The target is a SnoaL-like domain-containing protein, and the sequence used here may be a single domain of it. Its binding site combines one face of a helix, a largely hydrophobic pocket lined by strands and loops, and the C-terminal tail.

Target sequence: MTVSPPQAPYVCAELYAQIQQFYSRQMNLLDGSAADPVAWSQTFTEDAVLGSNFQETPDTGRAAILKSMRDALAHISAQGTGDFRHWLAMIDVQPQPDGTLRTRYYGLAMATPEGGSLKIRGHVLCRDELVRRAGRWLVRRRHLEADGVPA

Starting binder, an 81-residue miniprotein: MSRAQAMLDELREAMKRDPEIREALERIRRGDPEAYRALARRQKRLVQEYGKKYGFNSAYFHIYMGGWLDDVAREIAEAMQ

Predicted starting complex, target first:
Amino acid sequence: MTVSPPQAPYVCAELYAQIQQFYSRQMNLLDGSAADPVAWSQTFTEDAVLGSNFQETPDTGRAAILKSMRDALAHISAQGTGDFRHWLAMIDVQPQPDGTLRTRYYGLAMATPEGGSLKIRGHVLCRDELVRRAGRWLVRRRHLEADGVPA
Amino acid sequence: MSRAQAMLDELREAMKRDPEIREALERIRRGDPEAYRALARRQKRLVQEYGKKYGFNSAYFHIYMGGWLDDVAREIAEAMQ
Repeated sequence: MTVSPPQAPYVCAELYAQIQQFYSRQMNLLDGSAADPVAWSQTFTEDAVLGSNFQETPDTGRAAILKSMRDALAHISAQGTGDFRHWLAMIDVQPQPDGTLRTRYYGLAMATPEGGSLKIRGHVLCRDELVRRAGRWLVRRRHLEADGVPA
Repeated sequence: MSRAQAMLDELREAMKRDPEIREALERIRRGDPEAYRALARRQKRLVQEYGKKYGFNSAYFHIYMGGWLDDVAREIAEAMQ
């Protein structure tokens, strides 16, 4: 009998629910009139790296990540998108031997201008490294990859 | 006028006059599948150029431009009939 390798185990439900809640809270810090990019940046480690398939050089450190998100929020405001929303889905969680987590998920950024219809403003594949510090999950590394962008 | 608004205004005007964008949109209208890549490549370069000029170069800036770029491209295509 040929035995296939066992399928990698799923994370336990409690860990998965914690990670779902972590991302929900993180995205809530960017949406609507109550956006708080300082609090959002504190969900990253001090030495976090945020890269993408759009940048030659990643944002390194919490201060650079905060500045980048403040600039992005000002840009969204200039587009006239007061009802901006983030939606994350298809979150996969892979524990690592050192106790960190690697996650993979999709993100949508959506807006409905007053009197208008829903528009998708951005779509991305995200890969994170999460670390646990003082009972909290923090992002140590994030890589954002948009589809349809020529290399 | 904010830095962000100035950047969007200038970029919109540059896209409207850009011969590569206009050519790609005409090719798309004719059913040329390679034209979508040409359009995306030119849009990426223009966003990078104007982002640098105004100090916008983060991943989130580029991601959040996607829908706005589609809006402007549609406006240009409609004006070309």

The binder's first helix lies along the target helix that carries His75, and its third helix meets the tail at target Pro150. Binder Tyr60, in a loop, and Ile63 and Tyr64, in the fourth helix, reach into the pocket. All structures and changes in binding described here are computed, and none is measured. Each variant is compared with the parent sequence, the best design up to that point.

The first variant carries p.Tyr60Glu. Binder Tyr60 packs against target Trp40, Leu50, Met69 and Leu144 and hydrogen-bonds to Arg142. By the model, the variant is less likely to bind. The glutamate keeps only the Met69 contact and sits near the like charge of target Asp59. Trading an aromatic ring for a carboxylate probably leaves the pocket underfilled and adds repulsion.

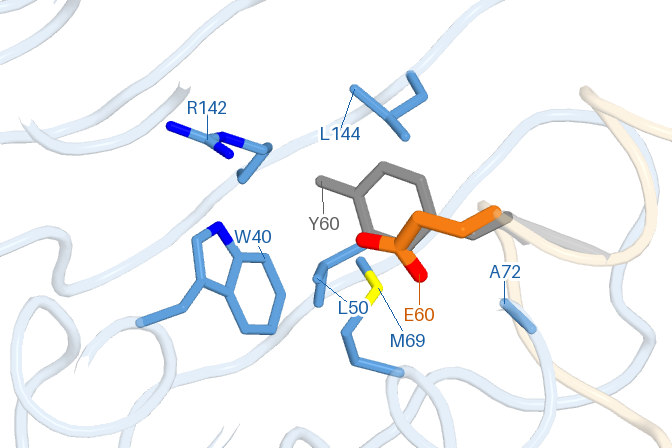
p.Tyr60Glu with target Trp40, Leu50, Met69, Arg142 and Leu144; in close-ups the old side chain is gray, the new one orange and target residues blue. Each close-up shows one of several predicted models, with close polar atoms joined by dashes; the text counts only contacts that most of the models share.

In the first helix, p.Leu8Tyr replaces a leucine that rests on target His75, Ala78 and Gln79. The model rates this variant less likely to bind. Tyrosine packs on His75 and hydrogen-bonds to it, but loses Ala78 and Gln79, and binder Tyr64 loses its backbone hydrogen bond to target Gln79. The long, flat ring may fit this surface less closely than leucine does.

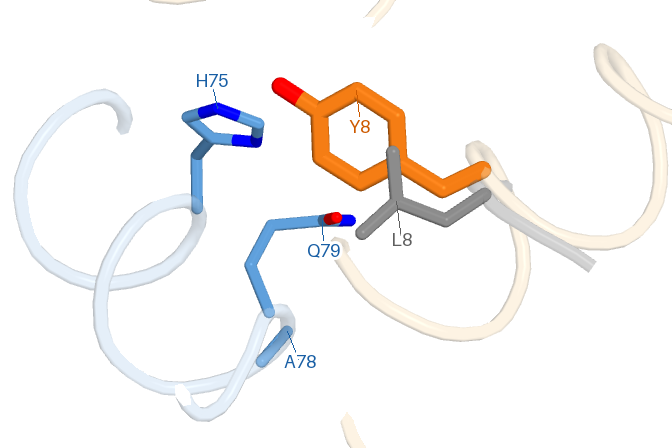
p.Leu8Tyr with target His75, Ala78 and Gln79.

The mutation p.Arg41Tyr changes a third-helix residue that leans on target Pro150. The predicted likelihood of binding stays about the same, and the parent sequence is kept. Tyrosine also rests on Pro150, which suggests that this contact needs no positive charge.

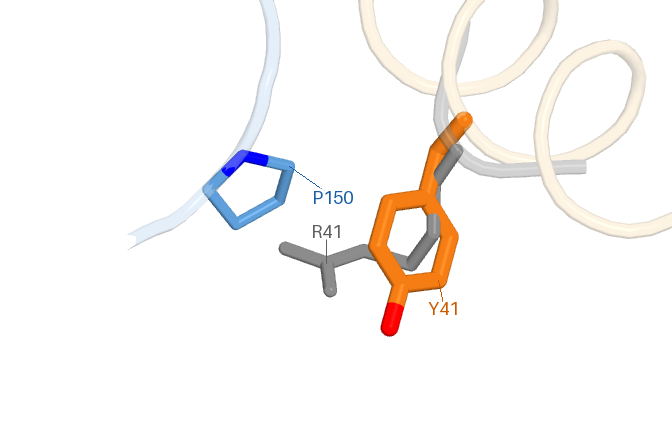
p.Arg41Tyr with target Pro150.

With p.Ala4Arg, the change falls on a first-helix alanine that sits against target Ala74. This variant is far less likely to bind, by the model. No reliable bound structure emerges, so the new contacts are unknown. A plausible inference is that the helices approach too closely here to admit a long, charged side chain.

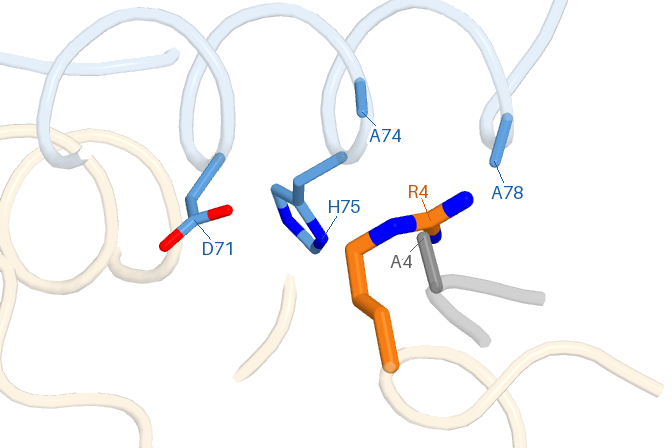
p.Ala4Arg with target Asp71, Ala74, His75 and Ala78.

The next variant combines p.Lys44Met, p.Phe61His and p.Asp71Lys. Binder Lys44, in the third helix, packs on target Val149 and hydrogen-bonds to the Pro150 backbone. In the fourth helix, Phe61 touches target His75, and the binder's Asp71 forms a salt bridge with target Arg121. Together the mutations make binding less likely in the model. Met44 touches Pro150 without the hydrogen bond, His61 still meets His75, and Lys71 finds no stable partner. The lost polar interactions could explain the decline, but no single mutation can be blamed.

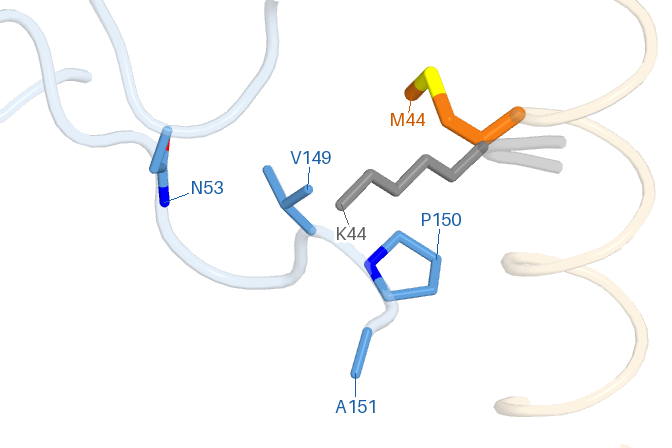
p.Lys44Met with target Asn53, Val149, Pro150 and Ala151.

Earlier in the third helix, p.Arg37Asp reverses the charge of a residue that only grazes target Pro150. The model finds the variant about as likely to bind as the parent sequence, which stays. Aspartate makes no lasting contact with the target, and the position seems too peripheral for its charge to matter.

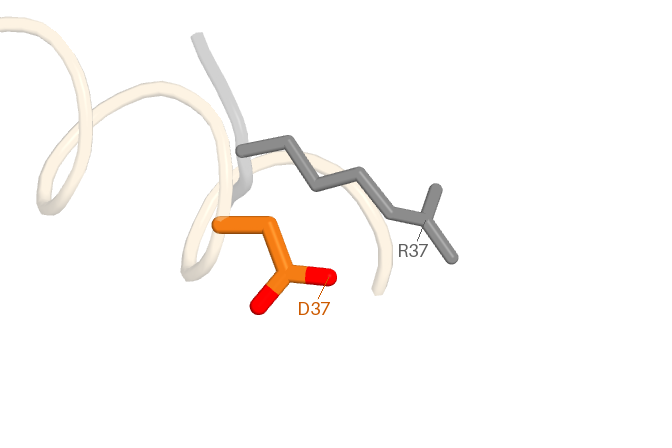
p.Arg37Asp, with no target residue near enough to be drawn.

In the pocket, p.Ile63Val shortens a side chain that contacts target Phe54, Gly122, Val124 and Leu144. Predicted binding is essentially unchanged, and the mutation is not carried forward. Valine holds on to Gly122 and Val124 but no longer reaches Phe54 or Leu144. A smaller branched hydrophobic residue apparently fills enough of the space.

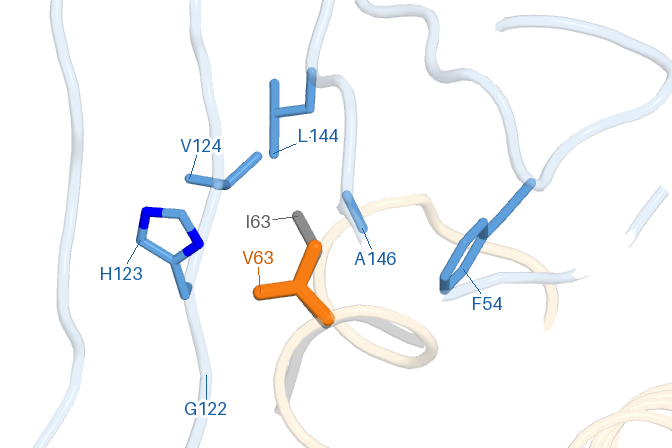
p.Ile63Val with target Phe54, Gly122, Val124 and Leu144.

Another variant joins p.Leu8His, p.Arg41Lys and p.Ile63Asp. These replace the leucine on target His75, Ala78 and Gln79, the arginine on Pro150, and the isoleucine among Phe54, Gly122, Val124 and Leu144. The combination is less likely to bind, by the model, and yields no trustworthy bound arrangement. Burying an aspartate among nonpolar residues is generally costly, and histidine may not reproduce leucine's fit, but their separate effects cannot be told apart.

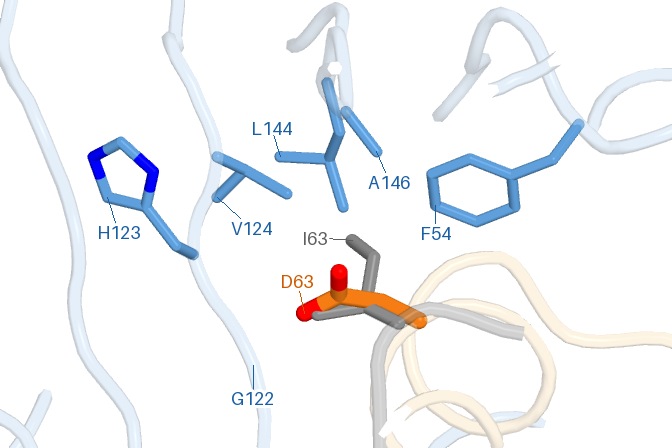
p.Ile63Asp with target Phe54, Gly122, Val124 and Leu144.

The mutation p.Arg74Met removes a fourth-helix positive charge that lies near target Lys119. The modelled chance of binding hardly moves, so the parent sequence remains. Methionine has no persistent target contact. Any repulsion it relieves is probably weak, as is common between flexible, exposed side chains.

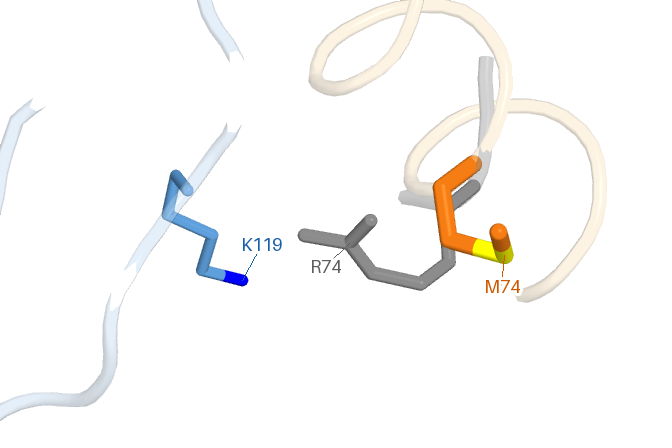
p.Arg74Met with target Lys119.

Near the start of the fourth helix, p.His62Tyr replaces a histidine that packs on target Phe54. By the model, this variant is more likely to bind, and it becomes the parent sequence. Tyrosine touches both Phe54 and Gln55, while neighbouring binder Ile63 gains a contact with target Ala146. A side chain with more nonpolar surface may cover this edge of the pocket better.

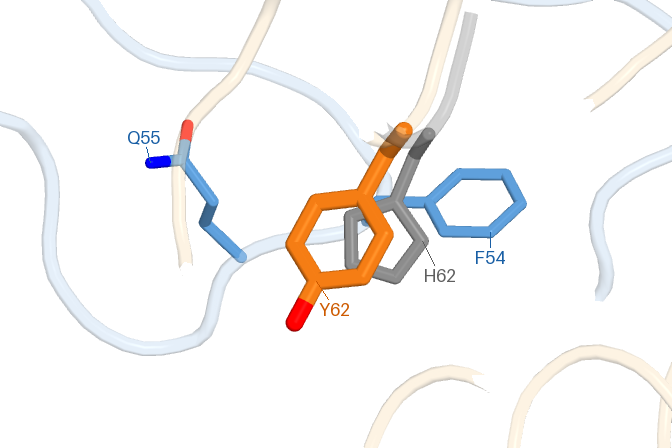
p.His62Tyr with target Phe54 and Gln55.

On the new parent sequence, p.Gln5Arg alters a first-helix residue in contact with target Ala78. Binding is predicted to be neither more nor less likely, and glutamine is retained. Arginine only brushes Ala78. Unlike position 4, this position presumably lets a long side chain point into solvent.

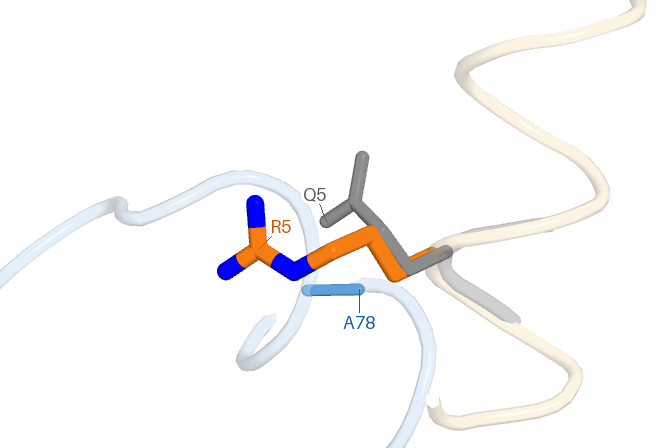
p.Gln5Arg with target Ala78.

With p.Arg41Gln, the arginine lying on target Pro150 gives way to a neutral amide. The model sees no appreciable change in the likelihood of binding, and the parent sequence stands. Glutamine keeps the contact, as tyrosine does, so quite different side chains seem able to supply the surface that the proline needs.

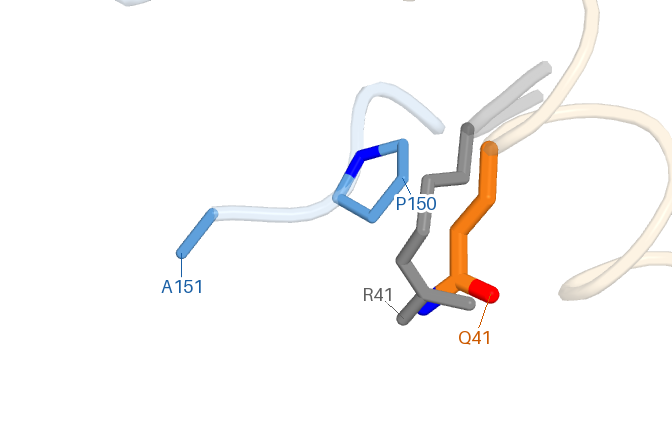
p.Arg41Gln with target Pro150.

The mutation p.Arg37Gln revisits the arginine at the fringe of target Pro150. This variant is about as likely to bind, by the model, and is set aside. Glutamine makes the same glancing contact. Positive, negative and neutral residues all fare alike here, consistent with a position that contributes little.

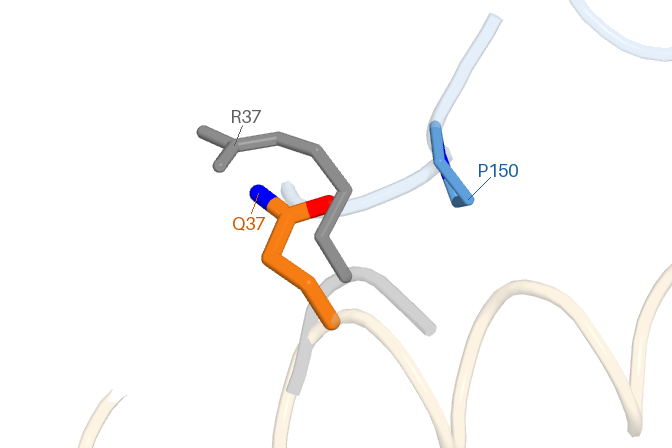
p.Arg37Gln with target Pro150.

In the fourth helix, p.Trp68Tyr puts a smaller ring in place of the tryptophan that packs on target Gln79. The computed prospect of binding stays level, and tryptophan is kept. Tyrosine preserves the contact. Binder Tyr64 loses its backbone hydrogen bond to target Gln79, while binder Ala59 gains one to target Gln55. Either ring appears sufficient.

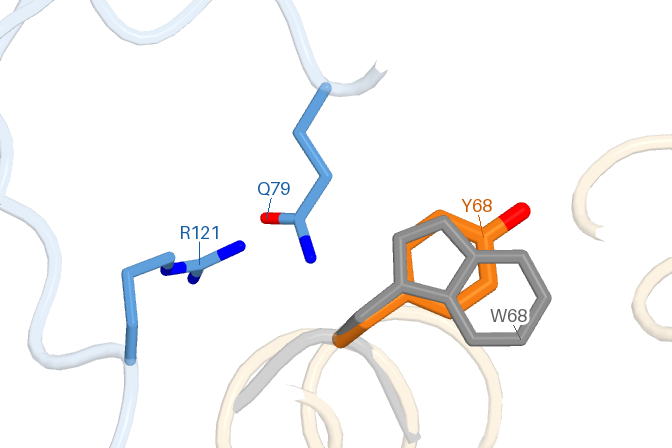
p.Trp68Tyr with target Gln79 and Arg121.

In the loop before the fourth helix, p.Ser58Asp replaces a serine that, in the parent sequence, packs against target Ser68 and hydrogen-bonds to its side chain and backbone. The model judges the variant more likely to bind, making it the new parent sequence. Asp58 itself has no steady contact with the target. Instead, binder Asn57 takes over packing and hydrogen bonding with Ser68, and the backbone of binder Gly55 bonds to target Lys67. Binder Tyr60 loses its bond to target Arg142, and Ile63 leaves target Ala146. The benefit may come from a repositioned loop, although the contacts alone do not settle this.

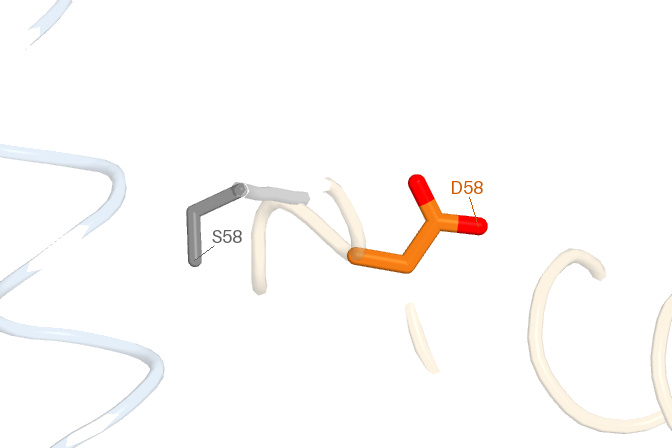
p.Ser58Asp, with the old binder laid onto the new pose and no target residue near enough to be drawn.

A further variant brings together p.Gly51Ser, p.Gly55Ala and p.Tyr62Met. Binder Gly51, in the third helix, has no regular target contact, Gly55 makes the backbone bond to target Lys67, and Tyr62 now rests on target Val149 and Pro150. This variant is more likely to bind, by the model, and all three mutations are carried forward. Ser51 stays clear of the target, Ala55 keeps the backbone bond, and Met62 packs on Pro150. Binder Lys44 gains packing on target Pro150 and Asn57 on Lys67, while Tyr60 exchanges target Leu144 for Phe54. Replacing glycines may stiffen the binder, and methionine offers an adaptable nonpolar surface, but no one mutation can be credited.

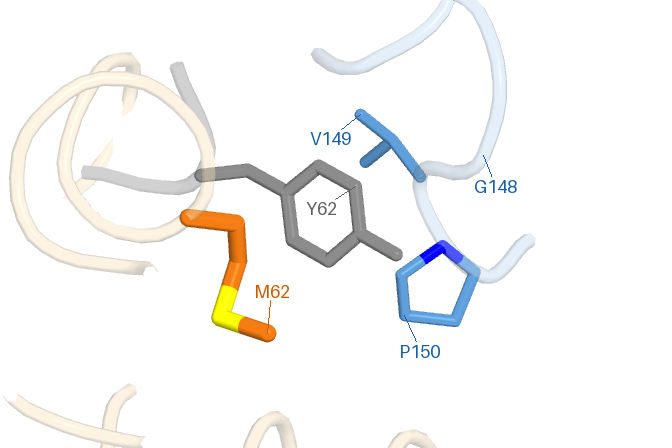
p.Tyr62Met with target Gly148, Val149 and Pro150.

That variant is the best overall. It differs from the start by p.Gly51Ser, p.Gly55Ala, p.Ser58Asp and p.His62Met, is far more likely to bind by the model, and has a confidently predicted interface.

Final sequence: MSRAQAMLDELREAMKRDPEIREALERIRRGDPEAYRALARRQKRLVQEYSKKYAFNDAYFMIYMGGWLDDVAREIAEAMQ

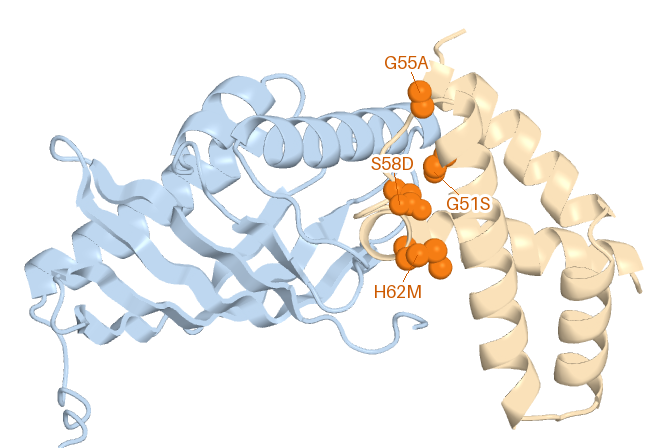
The final complex, with the target pale blue, the binder pale orange and the side chains that differ from the start as orange spheres.

The predictions favor a binder that fills this target's pocket with aromatic and hydrophobic side chains. Tyr60 ends up against target Phe54, Ser68, Met69 and Ala72, and position 63 accepts isoleucine or valine. Binder Tyr64 packs on target Ala72, Ile76, Phe84, His86 and Ala109 and hydrogen-bonds to His86, though no variant tests it. Along the target helix, the predictions favor a small residue at binder position 4 and leucine at 8, with Met7, Phe56, Phe61 and Met65 also gathered around target His75, and an aromatic ring at 68 against Gln79.

At the edges, the favored design pairs Asp58 with a loop that hydrogen-bonds to target Lys67 and Ser68 through Ala55 and Asn57. It places a largely nonpolar side chain at 62 and keeps Lys44 bonded to the backbone of the target's tail. Binder positions 5, 37, 41 and 74 tolerate the single mutations tried, with no predicted gain. The model argues against a long charged residue at 4, tyrosine at 8 and a carboxylate at 60. On evidence from combined mutations only, it also suggests avoiding aspartate at 63 and the joint replacement of binder Lys44, Phe61 and Asp71.